# Editing a nanobody against a Pacificispira spongiicola thioesterase

The target is a thioesterase from Pacificispira spongiicola.

Target sequence: MLPNDGDLSLPLSLACPIEWTDYNGHMNVAYYARAFDIASAAFLSSTESPAAPLTLLRSRIDYRREVLEGAELRFDIRILPSAPDSGPHLAIFMMARPENGAESYLAAVEQREFRRP

Starting nanobody, numbered sequentially along the chain: QVQLQESGGGLVQPGGSLRLSCAASGSIFSGDIVGWYRQAPGKQREPVAISENEGTTNYAEPVKGRFTISRDNAQNKVYLQMNSLKPEDTAVYYCWLYDDRSGELSWGQGTQVTVSS

Structure prediction before any mutation:
Amino acid sequence: MLPNDGDLSLPLSLACPIEWTDYNGHMNVAYYARAFDIASAAFLSSTESPAAPLTLLRSRIDYRREVLEGAELRFDIRILPSAPDSGPHLAIFMMARPENGAESYLAAVEQREFRRP
Amino acid sequence: QVQLQESGGGLVQPGGSLRLSCAASGSIFSGDIVGWYRQAPGKQREPVAISENEGTTNYAEPVKGRFTISRDNAQNKVYLQMNSLKPEDTAVYYCWLYDDRSGELSWGQGTQVTVSS
């Protein structure tokens, strides 16, 4: 799954801190999931009614490229079709821009599904 | 499920300061992601600040350098220190919590902040 121009840009920018990296300076796979949690929560807090909590039902991450310390992470969101009674179904595109200013690239893609109570 | 309640809002003049508090009914764990969003009348909700206990805080551009998120997990509290307040900061402020163990995203009830002469 690839990002496209119709995707929603999240007004959120994360830097990949040293604490998220392994010995080689590459972002640990667990922190890809963590960054998706942050992006998802920020997006849903800005788009969902606070009537009841949402619970993560399923997550699938496609890891594309390594992320180095200091890279800027930005997220594009696609709202996927879902059943009328289910929670949101999202595709989240992690776009990384290297600290040296090189062109942004697709680092990973997550699809996640929520349920309502 | 954690219940959240904001307090500390009010009327303040431009240039003033306020400290918002968010009380959680249960424990806040080190792995939880916490944040604030705001909604002004007639506007979309927008993220304000995010605290990730393992290394990062993130701020929306309009509040960078003026607002500080903090958390006290032992007291089950999240704070937002707001300095150099502007009329554009007038909004209802909501705290939120994402429990990374359960995948639950919860929101508070909101506290009104009004910045005017």

All structures and outcomes here are computed rather than measured, so real binding may differ.

## The CDR1 and CDR3 loops

The first mutant combines G31S and S106G. The backbone of binder G31 hydrogen-bonds to target R34, while S106 grazes target P53. In this variant, predicted binding is stronger than in the starting design, so it becomes the baseline, the design that further edits build on. Both new residues keep the old contacts, which leaves the gain unexplained.

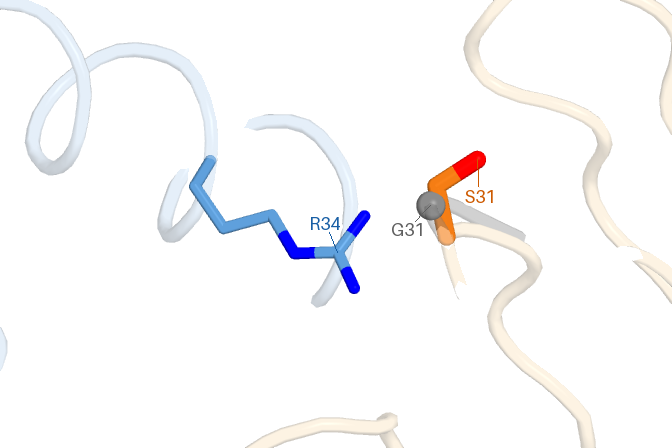
G31S beside target R34, with the old residue gray, the new one orange and target residues blue. In every panel, a dashed line is a polar contact in that particular model; the discussion ignores those that don't recur across predictions.

Next come D100W and E104D. D100 forms a salt bridge with target R34 near the like-charged D37, and E104 brushes target L54 and T55. The predicted call is far worse. The binder cannot be placed reliably, so there are no new contacts to read, though trading a salt bridge for a bulky ring is a plausible cost.

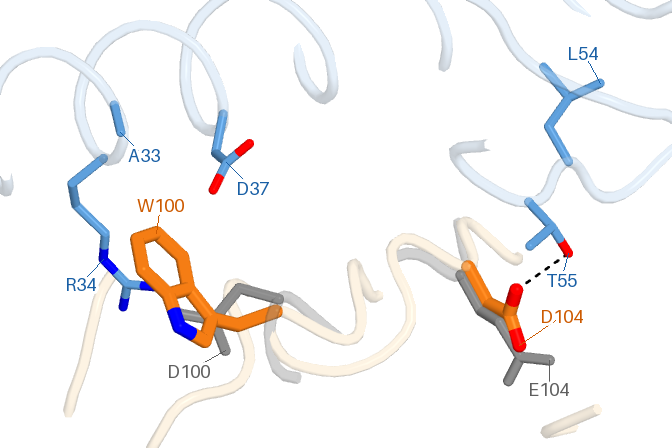
D100W and E104D with target R34, D37, L54 and T55.

## CDR2 and the surface around target R34 and I38

E54D, T56V, N58A and L105Q arrive together. E54 skims target Y31, T56 has no steady partner, and N58 rests on target L12. L105 lies against target A41 and L44 and shares a backbone hydrogen bond with L54.

Following these edits, the binder is predicted to bind more strongly, and this becomes the baseline. The pose shifts: D54 forms a salt bridge with target R34, V56 nestles among target W20, Y31, R34 and I38, and A58 meets target L12 and L14. Q105 hydrogen-bonds to the target's L44 backbone, while binder S31 lets go of R34. A better anchored CDR2 may explain the gain, but no single edit can take the credit.

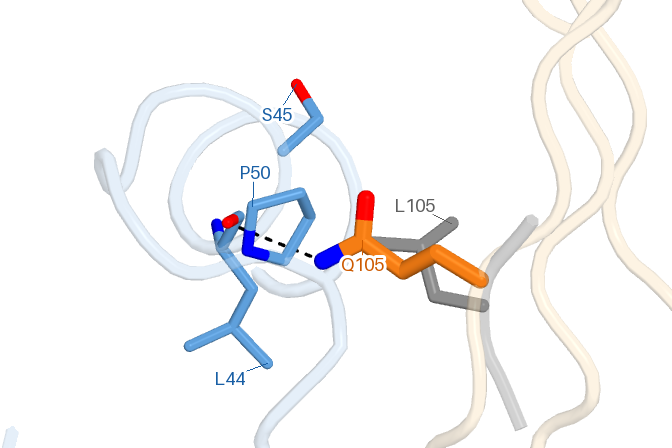
L105Q near target L44, S45 and P50, with the old binder laid onto the new pose.

Now take I50F, E52W, A58I and Y98F. On the target, I50 touches L12, I38 and A42, E52 touches R34 and I38, A58 meets L12 and L14, and Y98 covers A41 and L44. These edits send predicted binding far below the baseline, and no dependable pose emerges. Enlarging three CDR2 side chains at once probably overcrowds the interface.

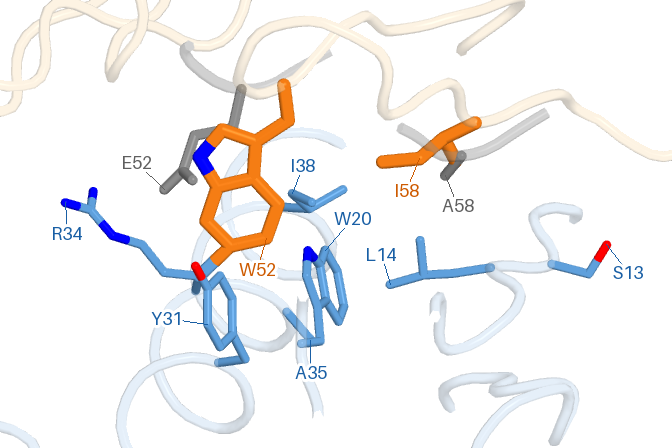
E52W and A58I among target L14, W20, Y31, R34 and I38.

Another mutant carries E52L, D54G, Y59S and S102H. E52 and D54 both contact target R34, Y59 pairs backbones with target S13, and S102 skims the target's P53 to T55 stretch. In this variant, modelled binding is weaker than in the baseline. L52 reaches target W20 and I38, and S59 keeps the backbone bond, but G54 and H102 make no lasting contact. The lost D54 salt bridge is a reasonable suspect.

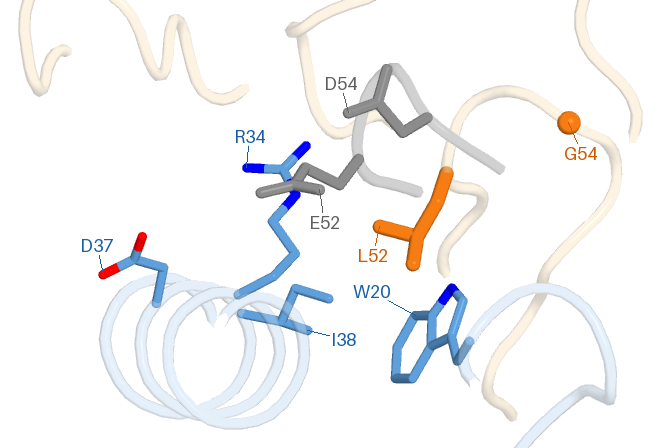
E52L and D54G with target W20, R34, D37 and I38.

Consider E52Q, V56M, W96Y and E104Y. E52 sits near the acidic target D37, V56 lies by target W20 and Y31, W96 covers target A41 and S45, and E104 meets target P53. The computed call is worse. Q52 hydrogen-bonds to target D37 and M56 adds target A35, but Y96 loses A41 and Y104 only grazes P53. The lost packing may outweigh the additions.

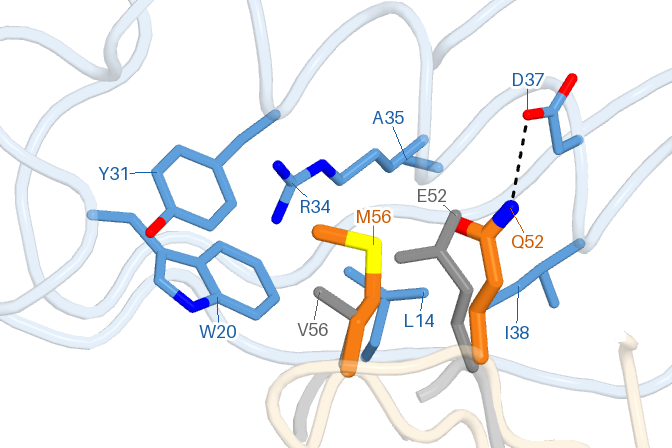
V56M and E52Q facing target W20, Y31, R34, A35 and D37.

A58F is paired with S102M. A58 sits against target L12 and L14, and S102 lightly touches target P53 to T55. Following these edits, the binder is expected to bind more weakly. F58 reaches target I38 as binder I50 loses it, and M102 just brushes target P53. The ring may be displacing a neighbor instead of filling empty space.

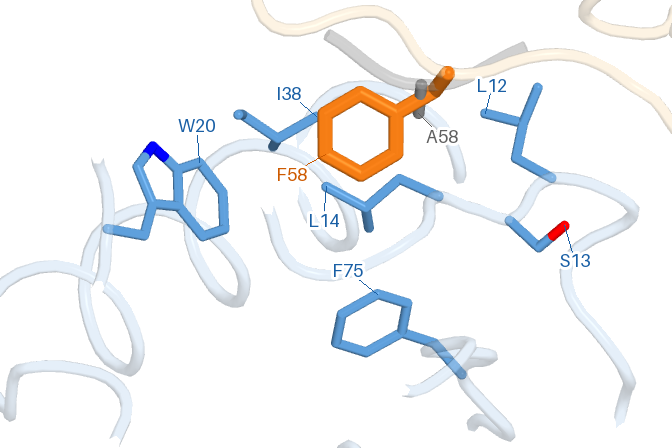
A58F beside target L12, L14 and I38.

S31G restores the original glycine, alongside E52N. S31 has no stable contact in this pose, while E52 presses on target R34 and I38, close to D37. With these edits, predicted binding goes up, and this is the new baseline. G31 stays out of contact, N52 only skims R34 and I38, and binder V56 loses I38. Relief of charge repulsion with target D37 is the likeliest reason, although the edits are not tested separately.

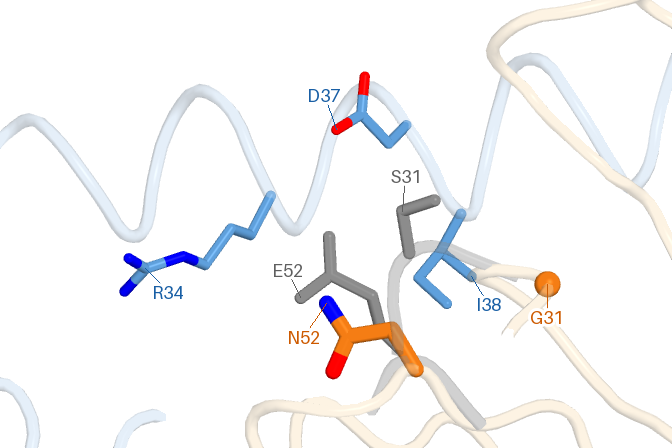
E52N and S31G with target R34, D37 and I38.

Then come V56G and S102L. V56 rests on target W20, Y31 and R34, and S102 brushes target P53 to T55. In this variant, predicted binding is about as strong as in the baseline, which stays in place. G56 keeps only a faint touch on W20, and L102 remains peripheral. Binder N52 picks up target I38 and D54 gains target W20 and Y31, which may compensate for the missing valine.

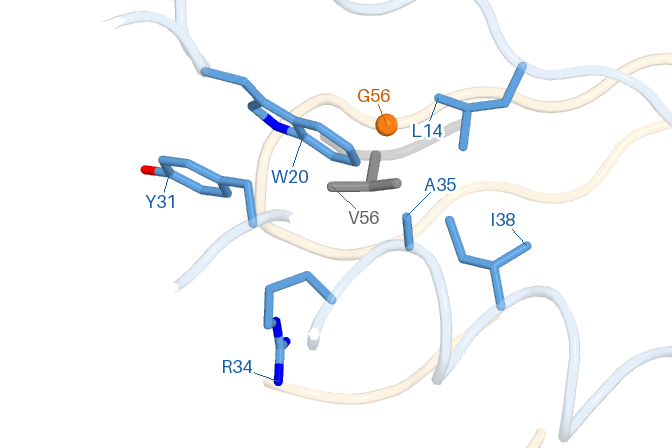
V56G next to target W20, Y31 and R34.

## CDR3 and the target helix around A41 and S45

T57L comes with Q105F. T57 grazes target S13 and L14, and Q105 hydrogen-bonds to the target's L44 backbone. The predicted call is no real difference, so neither is kept. L57 stays marginal, while F105 lies against target S45, S49 and P50, apparently an even trade of a hydrogen bond for packing.

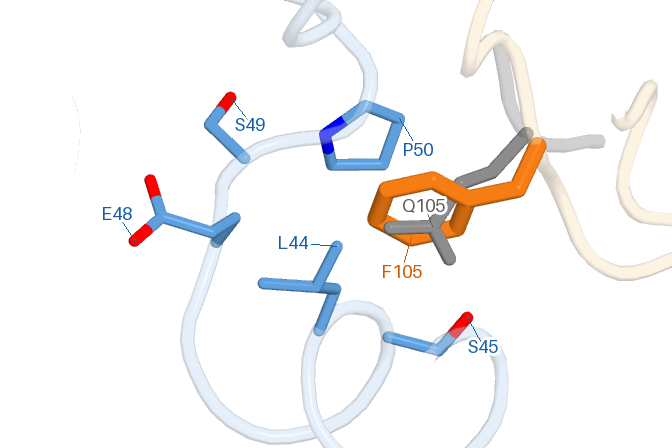
Q105F near target L44, S45, S49 and P50.

The next mutant has I50M, N52Y, S102Y and Q105N. I50 contacts target L12, I38 and A42, and Q105 bonds to target L44. N52 and S102 lightly touch the target around I38 and P53, respectively. Following these edits, the binder is predicted to bind far more weakly. M50 loses I38, while Y52 presses on it and hydrogen-bonds to target D37. N105 switches to target S45, and Y102 stays peripheral. Disturbed packing around I38 could be responsible.

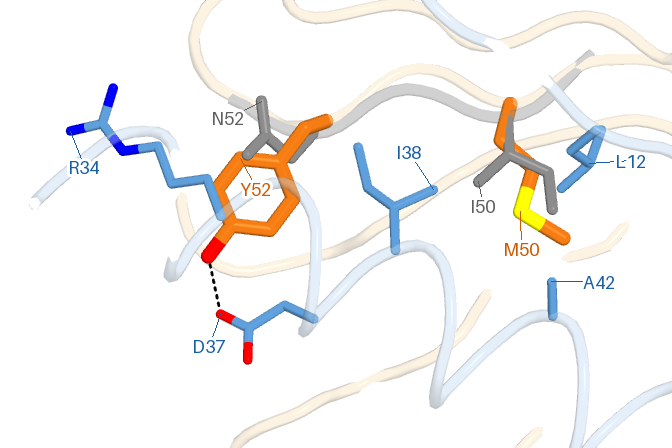
I50M and N52Y with target L12, R34, D37, I38 and A42.

W96V and G103Y both alter CDR3. W96 lies over target A41 and S45, and G103 skims target P53 and L54. With this pair, modelled binding is down against the baseline. V96 has no steady contact, whereas Y103 meets target S40, L44 and F114 and hydrogen-bonds to R112. Those additions seem unable to replace the tryptophan, consistent with the earlier mutant containing W96Y.

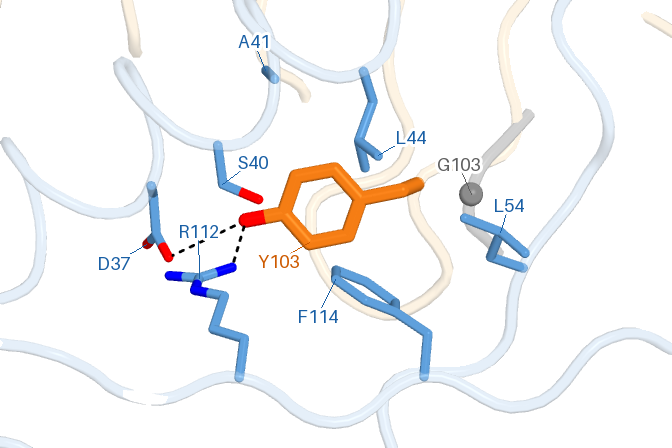
G103Y among target S40, L44, R112 and F114.

## Binder position 33 and the surrounding loops

Now for I33T and G103N. I33 sits against target D37, I38 and A41, while G103 brushes target P53 and L54. In this variant, expected binding roughly matches the baseline, which is retained. T33 only grazes I38, but N103 hydrogen-bonds to the target's L54 backbone and touches F114. Gains along CDR3 may offset the looser CDR1 contact.

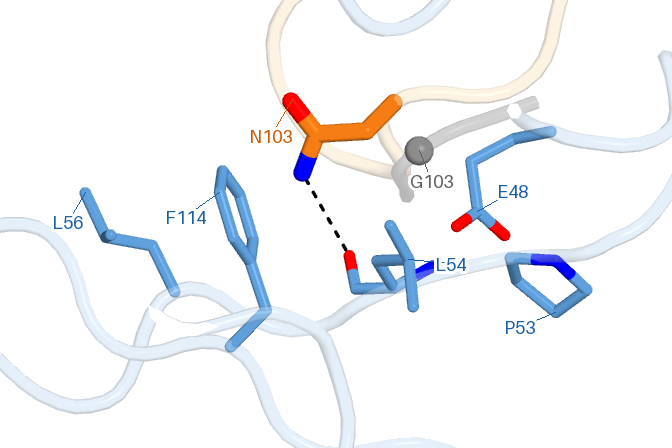
G103N beside target P53, L54 and F114.

Y59W is combined with E104R. Y59 shares a backbone hydrogen bond with target S13, and E104 rests on target P53. The computed call is about the same, and the baseline stands. W59 keeps the bond, as one would expect of a main-chain interaction. R104 loses contact, perhaps balanced by a new salt bridge from binder D100 to target R112.

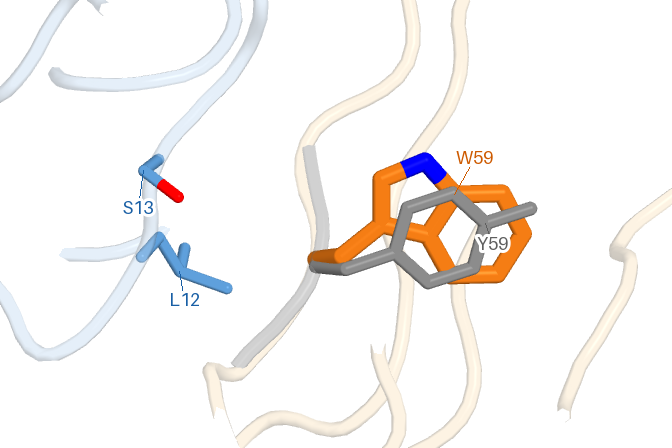
Y59W alongside target L12 and S13.

G103N returns, this time with I33R. Again, I33 starts against target D37, I38 and A41, and G103 near target P53 and L54. Following these edits, the binder is predicted to bind far more weakly. R33 forms a salt bridge with D37 but gives up I38 and A41, while N103 again bonds to the L54 backbone. Only position 33 separates this from the I33T mutant, so the drop points to arginine. Its long, charged side chain probably fits poorly beside this nonpolar patch.

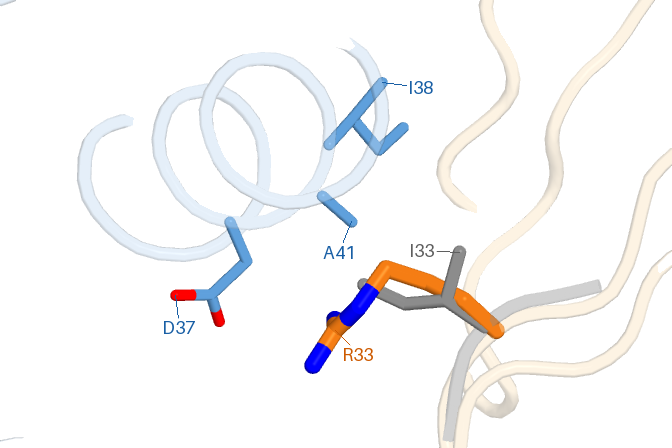
I33R facing target D37, I38 and A41.

Next are S30N, V56I, Y98N and Q105S. S30 has no stable partner, V56 touches target W20, Y31 and R34, Y98 covers target A41 and L44, and Q105 bonds to that leucine's backbone. These edits put predicted binding far below the baseline. N30 stays free and I56 adds target I38, but N98 and S105 hardly reach the helix. Shortening both CDR3 side chains is the likely cost.

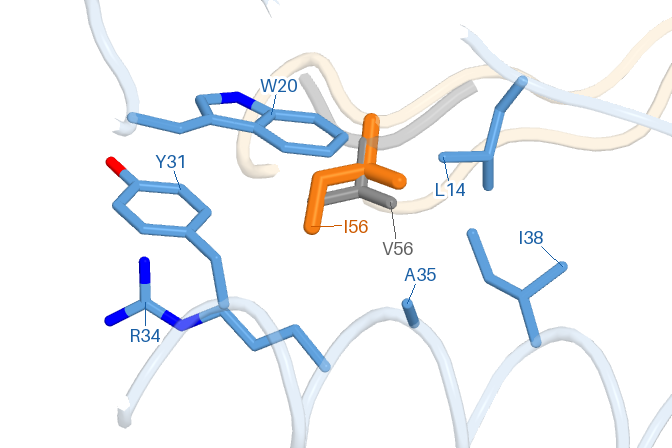
V56I among target W20, Y31, R34 and I38.

Another mutant joins I33V, I50V, G55F and G103K. Both isoleucines contact target I38 and its neighbors, while G55 grazes target W20 and G103 skims target P53 and L54. In this variant, computed binding is far weaker than in the baseline. V33 loses target D37, and V50 keeps only target L12. F55 still hardly meets W20, and K103 leans on L54. Thinner packing against the helix may be the cause, though replacing the glycines could also strain the loops.

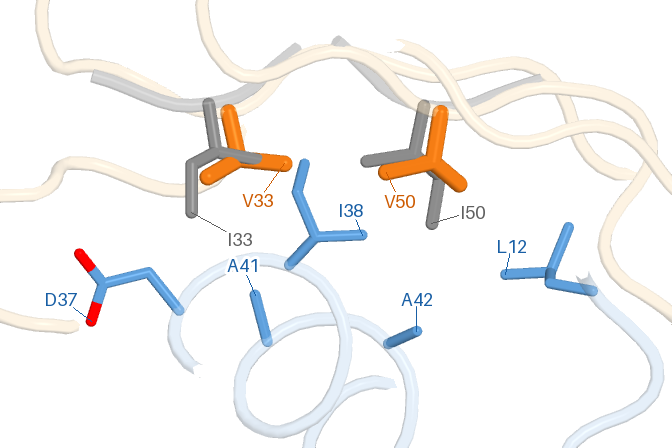
I33V and I50V with target L12, D37, I38, A41 and A42.

Take N52Y, D54Y, Y59G and G103N. N52 brushes target R34 and I38, D54 holds the salt bridge to R34, Y59 bonds to target S13, and G103 lies near target L54. The predicted call is far worse. The pose shifts, bringing both new tyrosines against target W20, while N103 has no steady partner. The salt bridge and the S13 backbone bond disappear, and the aromatic contacts apparently cannot make up for them.

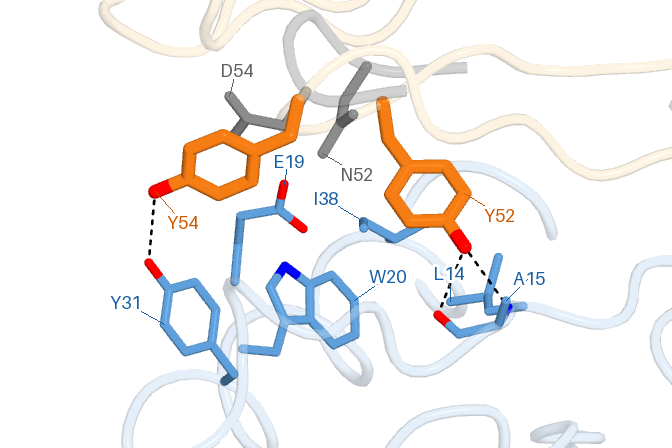
N52Y and D54Y near target A15, E19, W20 and Y31, with the old binder laid onto the new pose.

I33L is paired with S102R. I33 contacts target D37, I38 and A41, and S102 skims target P53 to T55. With these edits, predicted binding is essentially flat, so the baseline stays. L33 retains only I38, and R102 remains peripheral. A new backbone bond from binder G103 to target L54 may cover the lost packing.

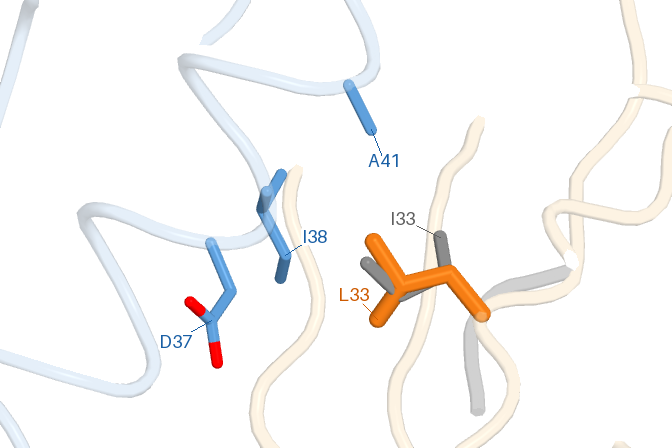
I33L beside target D37, I38 and A41.

## The whole interface

The best design overall is the baseline reached with S31G and E52N, and its predicted binding is far better than the start's. It carries E52N, E54D, T56V, N58A, L105Q and S106G, with position 31 back at glycine.

Final sequence: QVQLQESGGGLVQPGGSLRLSCAASGSIFSGDIVGWYRQAPGKQREPVAISNNDGVTAYAEPVKGRFTISRDNAQNKVYLQMNSLKPEDTAVYYCWLYDDRSGEQGWGQGTQVTVSS

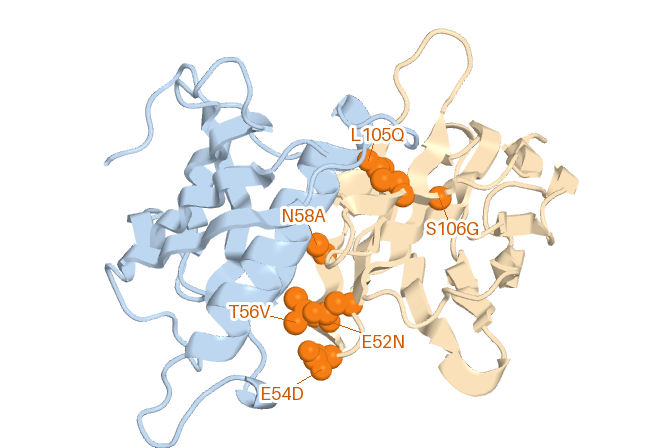
The final complex, with the target pale blue, the binder pale orange and side chains that differ from the start as orange spheres.

The predictions favor a well-fitted hydrophobic surface against the target helix from I38 to S45. On the binder, that means isoleucine at 50, an uncharged residue of moderate size at 33, and the aromatic W96 and Y98, supported by framework Y37 and W107. Binder Q105 adds a hydrogen bond, though a mutant with phenylalanine there does about as well.

In CDR2, they favor a small neutral residue at 52 near target D37, aspartate at 54 to pair with target R34, and alanine at 58 against target L12 and L14. Binder V56 covers target W20 and Y31 but appears replaceable. Position 59 holds target S13 through its backbone, and framework K64 pairs with target E72.

The things to avoid are arginine at 33, bulky rings at 52 or 58, and shorter side chains at 50, 96 or 98. Most of that advice is inferred from combined edits. Across these mutants, new contacts often fail to rescue predicted binding once the packing on the target helix is disturbed.